User: The target is ribonuclease H from the Parcubacteria group.

Target sequence: MSLKSITIFTDGSSRGNPGPGGWGAVVIVGNKVTEIGGRETHTTNNRMELIGAIKALEQIQDSRNKIQVVTDSGYLVKGMTEWIHNWQKKNWKTADRKQVLNRDLWEELLALSRGKEIVWKQIGGHKGIAGNERCDAIATEFADGKKPELYAGVLENYRIRNILNVS

Starting minibinder: MSEDEFYQVEPSYNDENGKPIKIFDYPLEYNPKTGELRAAPGVSEEELEEAKKKLEKARKEGKKIYSYPPNPEQ

The predicted pose of the binder on its target:
């Protein structure tokens, strides 16, 4: 068996708090590219960013591959790399015994991450990184109630030429 | 209000193209009775001050600010 590199781009969008929202992801496994996305009618920006990552990781069946998740979400990256251990330790409560927001989605991310080697990469939102821009477009169209055409196929046929450029 | 406690909040506004702009990405806590923001564990004082400046800038620019949760008891 050969190992494949996996690159995931993900983004979320919403209108209001709560309000309509959308999420988008581009999942690249070897030379295969899959675009996914969805809409929720009453949600938040941060929930859509977490859901985008959840849905992308659900695409990954083989846990032996190294995965890079690329996002402009500091919330997602800092949550998974910095805050999650303290939240688990405190049974998902703040100092005033209120529930940590989005606990349901954080627990799903933890479960999906178990047994996988994931690198969480934060990028700037205006850096011209094609994968992030594509995910933003997918998320925005879904938040607006549209159904964008989603690609699934080989990397050679993908219209976004620089999709693997993450810097 | 029966309690004077802090809750996590997620304020944002939409840009001119309808794309959401988050005011801050950190776990900050808000007291709706006093209007006070504070940092959760792991958030620096510099990050807290940056968040306060971003929120004030958005208000001065007349941004329509969305916040979640709107009722901390939900």
């Amino acid at each position: 068996m050969s190992l494949k590199s996996i690159t995931i781009f993900t983004d979320g969008s919403s209108r209001g708090n709560p309000g309509p929202g959308g999420w988008g992801a581009v999942v690249i496994v070897g030379n295969k590219v899959t675009e996914i996305g969805g809409r929720e009618t009453h949600t938040t920006n941060n929930r859509m960013e977490l859901i985008g990552a959840i849905k992308a990781l659900e695409q990954i069946q083989d846990s032996r591959n190294k995965i890079q998740v690329v996002t402009d979400s500091g919330y997602l990256v800092k949550g998974m790399t910095e805050w999650i251990h303290n939240w688990q330790k405190k049974n998902w409560k703040t100092a005033d015994r209120k529930q940590v927001l989005n606990r349901d989605l954080w627990e799903e991310l933890l479960a999906l991450s178990r047994g996988k080697e994931i690198v969480w990469k934060q990028i700037g939102g205006h850096k011209g990184i094609a994968g992030n821009e594509r995910c933003d477009a997918i998320a925005t169209e879904f938040a607006d109630g549209k159904k964008p055409e989603l690609y699934a196929g080989v990397l050679e046929n993908y219209r976004i030429r620089n999709i693997l450029n993450v810097s | 209000m029966s309690e004077d406690e802090f809750y996590q909040v997620e304020p944002s506004y939409n840009d001119e193209n309808g794309k959401p702009i988050k005011i801050f990405d950190y776990p900050l806590e808000y007291n709706p009775k006093t209007g006070e923001l504070r940092a959760a564990p792991g958030v620096s004082e510099e990050e807290l001050e940056e968040a306060k400046k971003k929120l004030e800038k958005a208000r001065k620019e007349g941004k329509k600010i969305y916040s979640y949760p709107p009722n901390p008891e939900q």

All structures and binding effects here are computed, not measured.

The first variant combines Q8Y and P27V. Binder Q8 rests against target V100 and L101 and hydrogen-bonds to the L101 backbone, while binder P27 lies against target W83 and W87. Does predicted binding survive intact?

Reply: No, it weakens. The variant has no reliable pose, but losing the glutamine's hydrogen bond or the proline's fit against the tryptophans could be responsible.

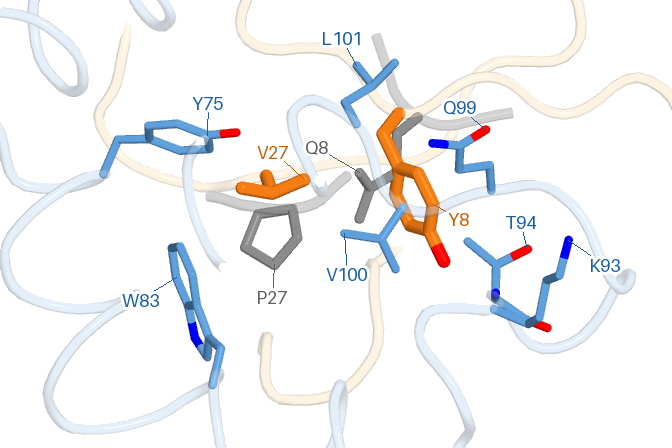
Q8Y and P27V on the earlier pose near target W83, V100 and L101, with old side chains gray, new ones orange and target residues blue. These views use one predicted model apiece and draw its polar contacts as dashes; some don't hold up in repeat predictions, and the text doesn't count them.

User: Binder E10 hydrogen-bonds to target N17, N46 and N102, and binder Y68 touches target N17, P18 and T44. What's the predicted outcome of E10N with Y68M?

Reply: A large reduction. The new contacts are uncertain. Asparagine may be too short for glutamate's bonds, and methionine lacks tyrosine's flat ring.

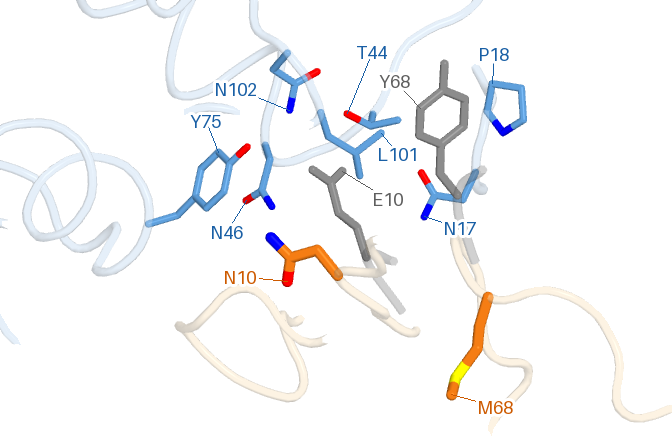
E10N and Y68M on the earlier pose near target P18, T44, N46 and N102.

User: Next come E5M, Q8R, D25K and P41H, all in loops. Binder E5 forms a salt bridge with target K98, Q8 and D25 bond to the target backbone at L101 and G74, and P41 grazes target N86. Is this a stronger or weaker binder than the running best?

Reply: A much weaker one, by prediction. No dependable pose emerges. The shift toward positive charge may be unwelcome near target K98, though no mutation can be singled out.

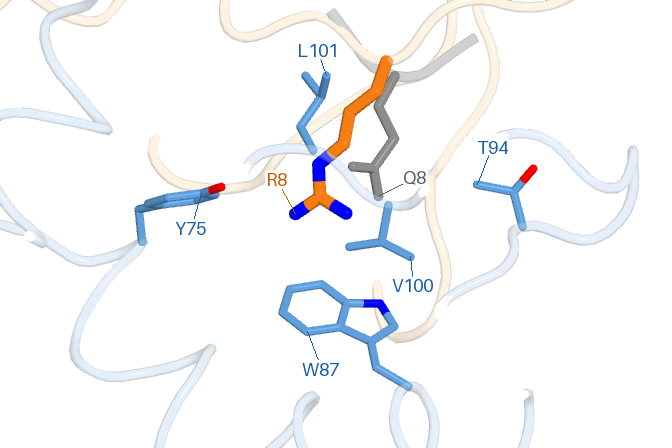
Q8R on the earlier pose near target V100 and L101.

User: Binder F6 bonds through its backbone to target D96, E10 bonds to three target asparagines, strand residue P20 touches target S14, and P70 has no lasting contact. Is binding worse or better with F6Y, E10V, P20Y and P70I?

Reply: Far worse in the prediction, with no clear placement. Valine cannot make glutamate's side-chain hydrogen bonds, and tyrosine at position 20 may crowd the target strand.

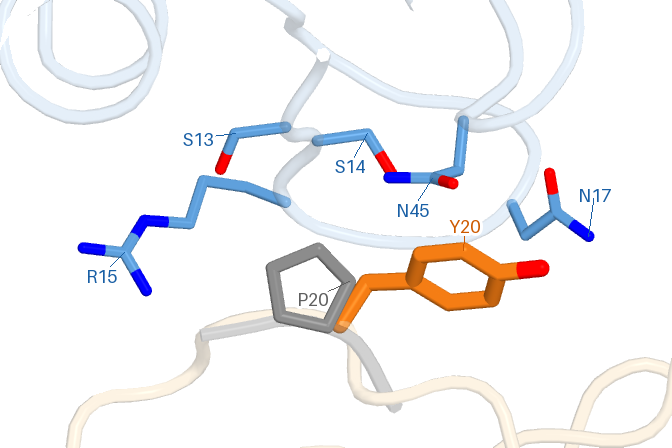
P20Y near target S14, R15 and N45.

User: Binder Y26 and P27 both lean on target W83, strand residue E29 touches target T94, and F6 has its backbone bond. Determine whether the F6V, Y26I, P27M, E29S variant retains, exceeds or falls short of the running best's binding.

Reply: It is predicted to fall short. Reshaping the loop against target W83 is a possible cause, but there is no trustworthy pose to confirm it.

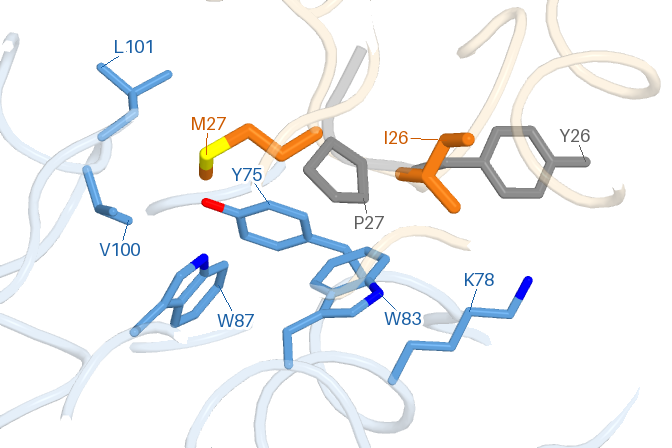
P27M and Y26I near target Y75, W83 and W87.

User: I'm deciding whether to order N71E, which changes a loop residue with no stable target contact. Does it bind better or worse than the running best?

Reply: Neither; predicted binding is about the same, so the starting design stays. The glutamate also finds no steady partner. Elsewhere, binder E47 comes near the like-charged target E82, apparently at little cost.

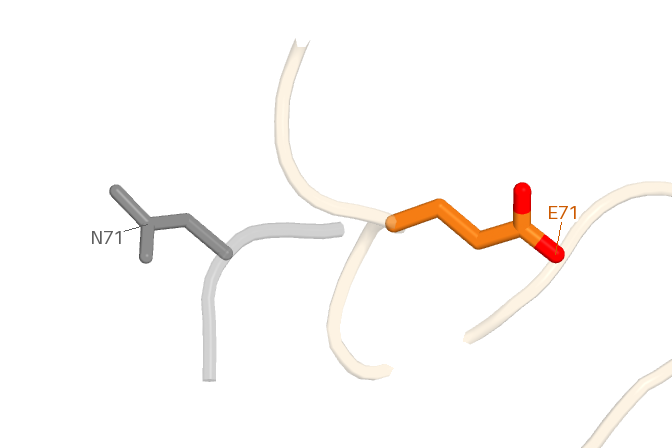
N71E, with the old binder laid onto the new pose and no target residue close enough to draw.

User: E10D alone shortens the loop residue that bonds to target N17, N46 and N102 and touches L101. Does binding survive intact?

Reply: No, it is predicted to weaken, and the pose becomes uncertain. Aspartate keeps the charge but is one carbon shorter, which suggests that this position needs reach and that charge alone is insufficient.

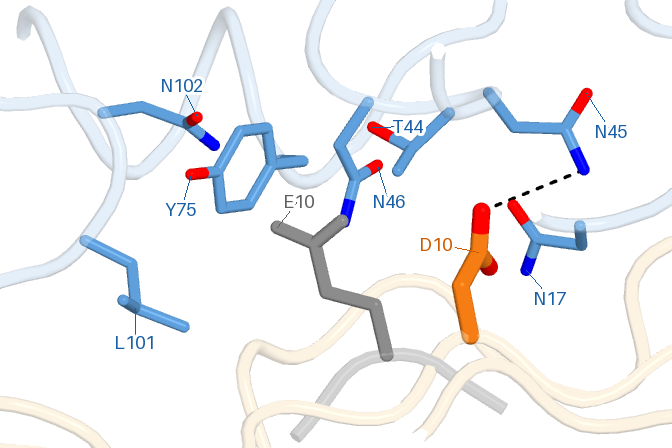
E10D near target N17, N46, L101 and N102.

User: In the binder's loops, Y26 touches target W83, and Y66 lies against target G16 and N17. What's the binding outcome of Y26P with Y66D?

Reply: A large predicted improvement, making this the running best. Binder P26 still meets target W83, while D66 has no steady contact. Binder S12 gains a hydrogen bond to target N17, E10 loses its bond to target N102, and E47 nears target E82. Proline may stiffen the loop in a shape that suits the tryptophan, but the contacts don't explain so large a gain, and either mutation could be responsible.

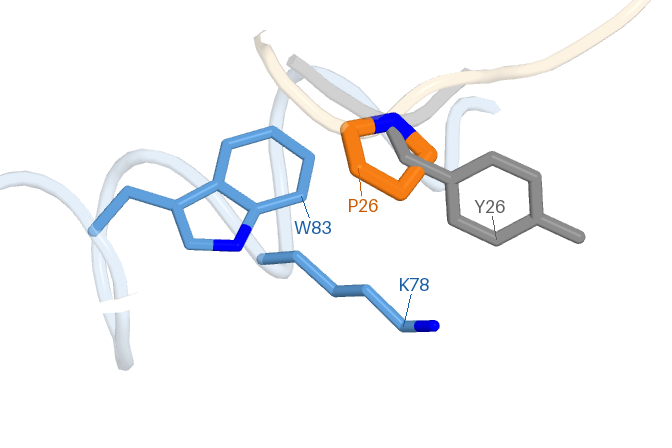
Y26P near target K78 and W83.

User: Binder loop residue G42 brushes target W83 and N86, and P69 sits against target L101. Which better describes the G42L, P69L variant: stronger than the running best, or weaker?

Reply: Much weaker, as modelled, and without a settled pose. Glycine allows unusual backbone angles and proline restricts them, so leucine might distort either loop.

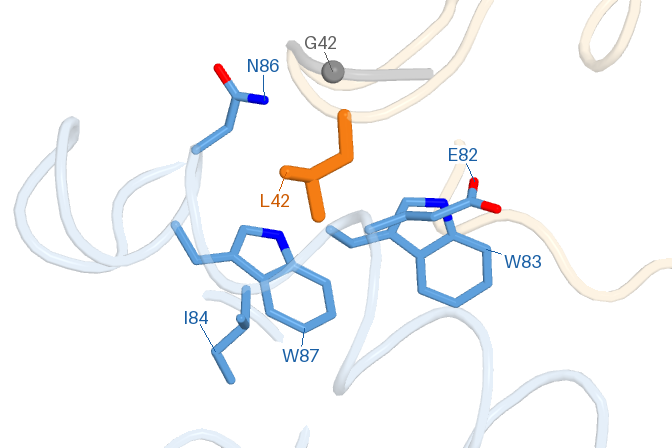
G42L on the earlier pose near target W83 and N86.

User: Binder P20, in the second strand, now touches target S14, G16 and N17. Is binding worse or better with P20A?

Reply: Better, by prediction, and it is carried forward. Binder A20 makes a backbone-to-backbone hydrogen bond with target S14 and still touches G16. Binder K22 settles against target N45, while S12 loses its bond to target N17. Unlike proline, alanine has a backbone NH and fits readily in a strand, which probably helps it pair with the target's strand.

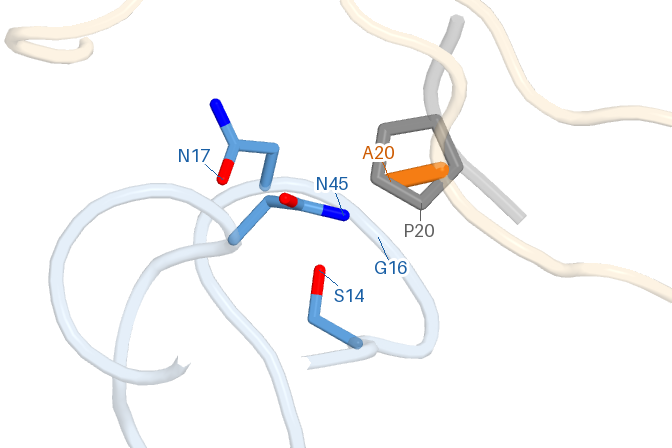
P20A near target S14, G16, N17 and N45.

User: Binder N71 still lacks a steady partner. Determine whether N71E on this running best retains, exceeds or falls short of its binding.

Reply: It retains the predicted binding and is not kept. E71 again makes no lasting contact, so the position probably lies outside the interface.

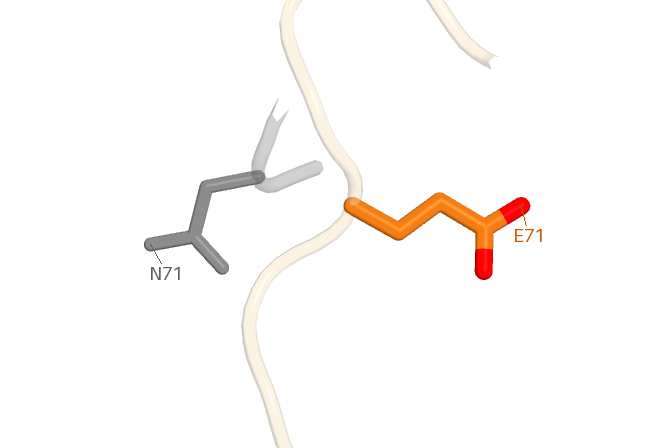
N71E, with no target residue close enough to draw.

User: I'm considering ordering A20M with P27V. Binder A20 pairs with target S14, and P27 rests on target W83 and W87. Does it bind better or worse than the running best?

Reply: Worse; predicted binding drops sharply. Binder M20 keeps alanine's contacts and adds target N45, and V27 keeps both tryptophans and adds target Y75. However, binder P26 loses its contact with target W83. The new side chains may nudge the binder out of its fit, so touching more residues need not help.

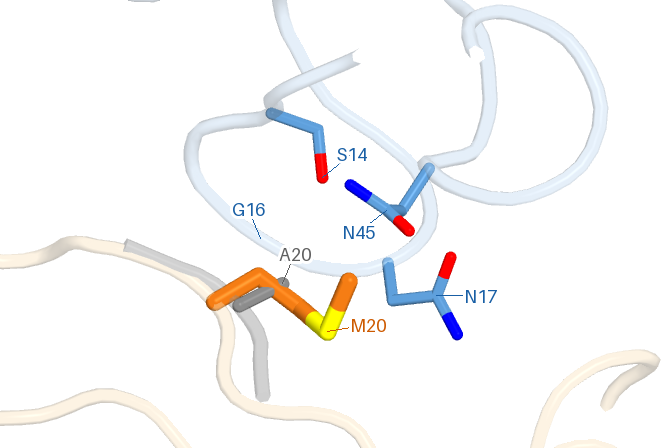
A20M near target S14, G16 and N45.

User: Binder F6 has its backbone bond to target D96, and D25 now lies against target G74 and Y75. Does binding survive F6M and D25G intact?

Reply: No, it weakens greatly in the prediction. Binder M6 touches target D96 without the hydrogen bond, and G25 only skims target Y75 and W83. New bonds from binder N14 and N17 to target G16 and R15 do not compensate. The lost bond, or a looser loop with glycine, may be the cause.

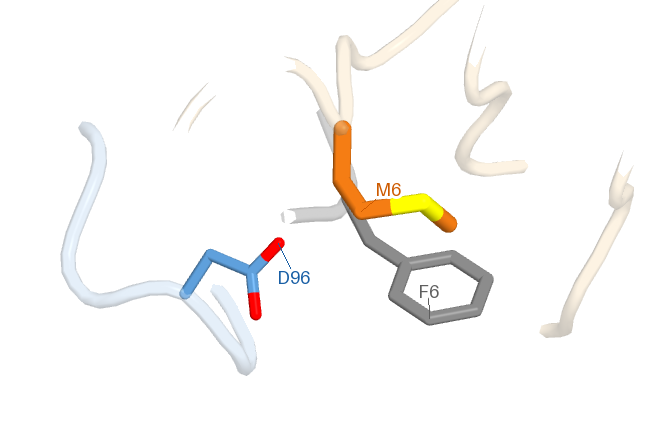
F6M beside target D96.

User: Binder strand residues N14 and G18 lightly touch the target around G16, K19 forms a salt bridge with target D136, and G42 brushes target W83 and N86. What's the outcome of N14H, G18E, K19W and G42I?

Reply: A large reduction in predicted binding, leaving no reliable pose. Tryptophan cannot keep the salt bridge, and the two glycine sites may have little room for side chains.

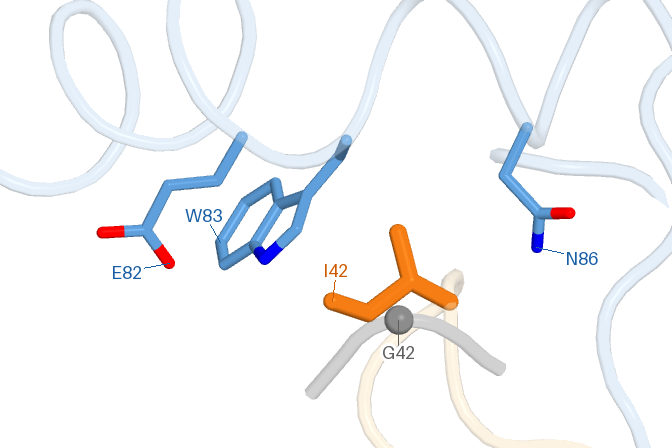
G42I near target E82, W83 and N86.

User: Binder N14 grazes target G16, D25 touches target G74 and Y75, strand residue R38 forms a salt bridge with target D96, and P70 has no regular partner. Is the N14Y, D25F, R38Y, P70V variant stronger or weaker than the running best?

Reply: It is expected to be much weaker. Its placement is unresolved, but removing arginine's charge and adding three aromatic rings could both hurt.

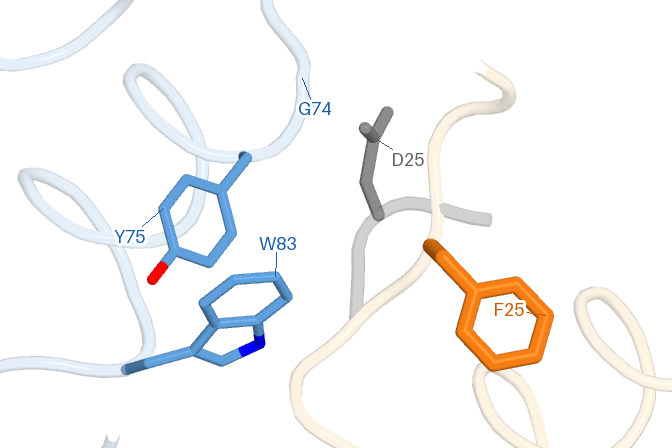
D25F near target G74, Y75 and W83.

User: Binder F6 and A20 make backbone bonds to target D96 and S14, strand residue S12 touches target N17, and loop residue V43 touches target W83. Is binding worse or better with F6K, S12T, A20Q and V43Y?

Reply: Far worse, as computed, with no dependable contacts to inspect. Glutamine may be too large at position 20, like tyrosine and methionine, though each comes with other mutations.

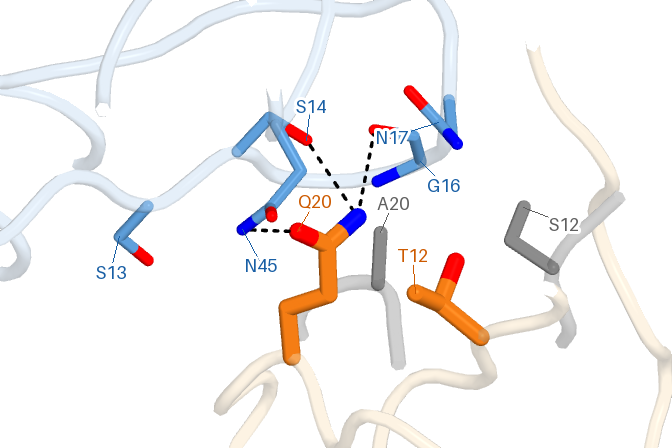
A20Q and S12T near target S14, G16, N17 and N45.

User: Binder K19 and helix residue E47 form salt bridges with target D136 and K78, A20 pairs with target S14, and P41 skims target N86 and K90. Determine whether K19R, A20S, P41A and E47D together retain, exceed or fall short of the running best's binding.

Reply: They exceed it in the prediction, and all four are kept. Binder S20 preserves alanine's contacts and adds backbone and side-chain hydrogen bonds to target N45. Binder R19 and D47 keep their salt bridges, with D47 still near target E82. Binder A41 grazes target N86, and E10 gains a bond to target Y75. Serine's small polar side chain plausibly helps, but its effect is not isolated.

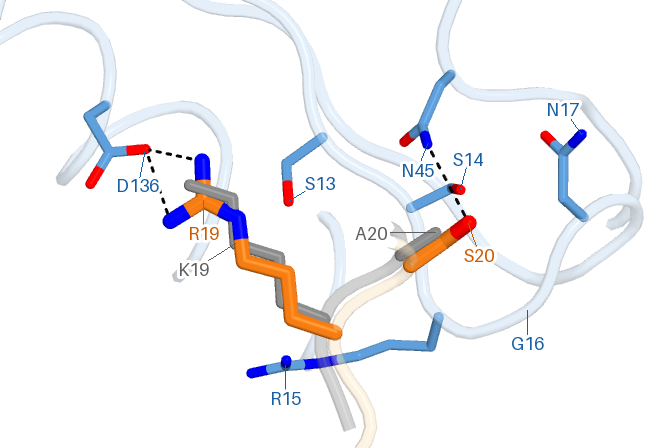
A20S and K19R near target S14, N45 and D136.

User: Binder E10 bonds to target N46 and Y75, G18 brushes target S14 through G16, R38 pairs with target D96, and Y68 covers target P18 and T44. If I order E10Q, G18Q, R38H and Y68K together, should I expect better or worse binding?

Reply: Worse; predicted binding drops steeply, and no convincing pose remains. Mostly neutral histidine is probably a poor salt-bridge partner, and losing the glutamate's charge or the tyrosine's ring may add to the cost.

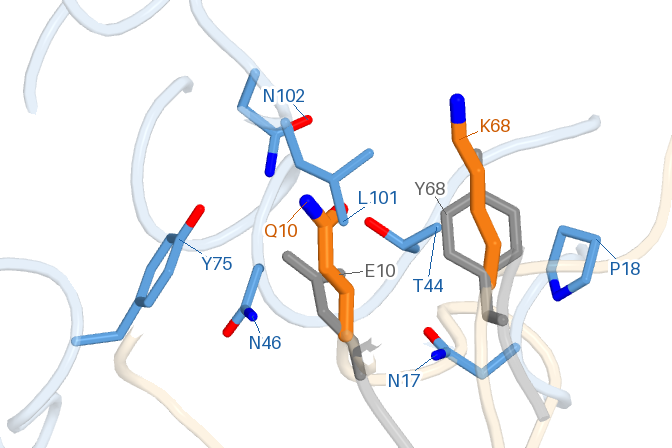
E10Q and Y68K on the earlier pose near target P18, T44, N46 and Y75.

User: Which design is best overall?

Reply: The one carrying K19R, P20S, Y26P, P41A, E47D and Y66D. It has a confidently modelled interface and is predicted to bind far better than the start.

Its sequence: MSEDEFYQVEPSYNDENGRSIKIFDPPLEYNPKTGELRAAAGVSEEDLEEAKKKLEKARKEGKKIDSYPPNPEQ

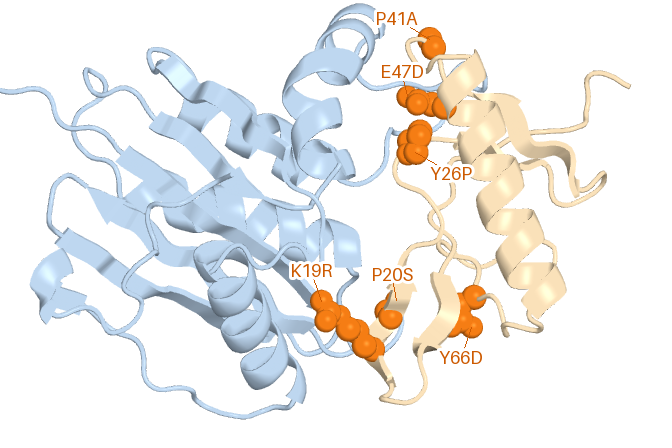
The final complex, with the target pale blue, the binder pale orange and side chains that differ from the start as orange spheres.

User: What does this target want from a binder?

Reply: The predictions favor a small residue at binder position 20 whose backbone can pair with target S14, with serine also reaching N45. They favor glutamate at position 10, long enough to meet target N46, Y75 and L101. Single mutations support both the move from proline to alanine and the need for glutamate's length.

The other preferences are inferred from combined mutations and contacts. Binder P26 and P27 suit the target's W83 and W87 patch, D25 lies against target G74 and Y75, Y68 covers target P18 and T44, and Q8 and P69 meet target L101. Complementary charges join binder E5, R19, K22, R38 and D47 to target K98, D136, E49, D96 and K78, respectively.

The predictions argue against shortening binder E10 and, less directly, against bulk at positions 18, 20 and 42, replacing D25 or P27, and giving up salt bridges.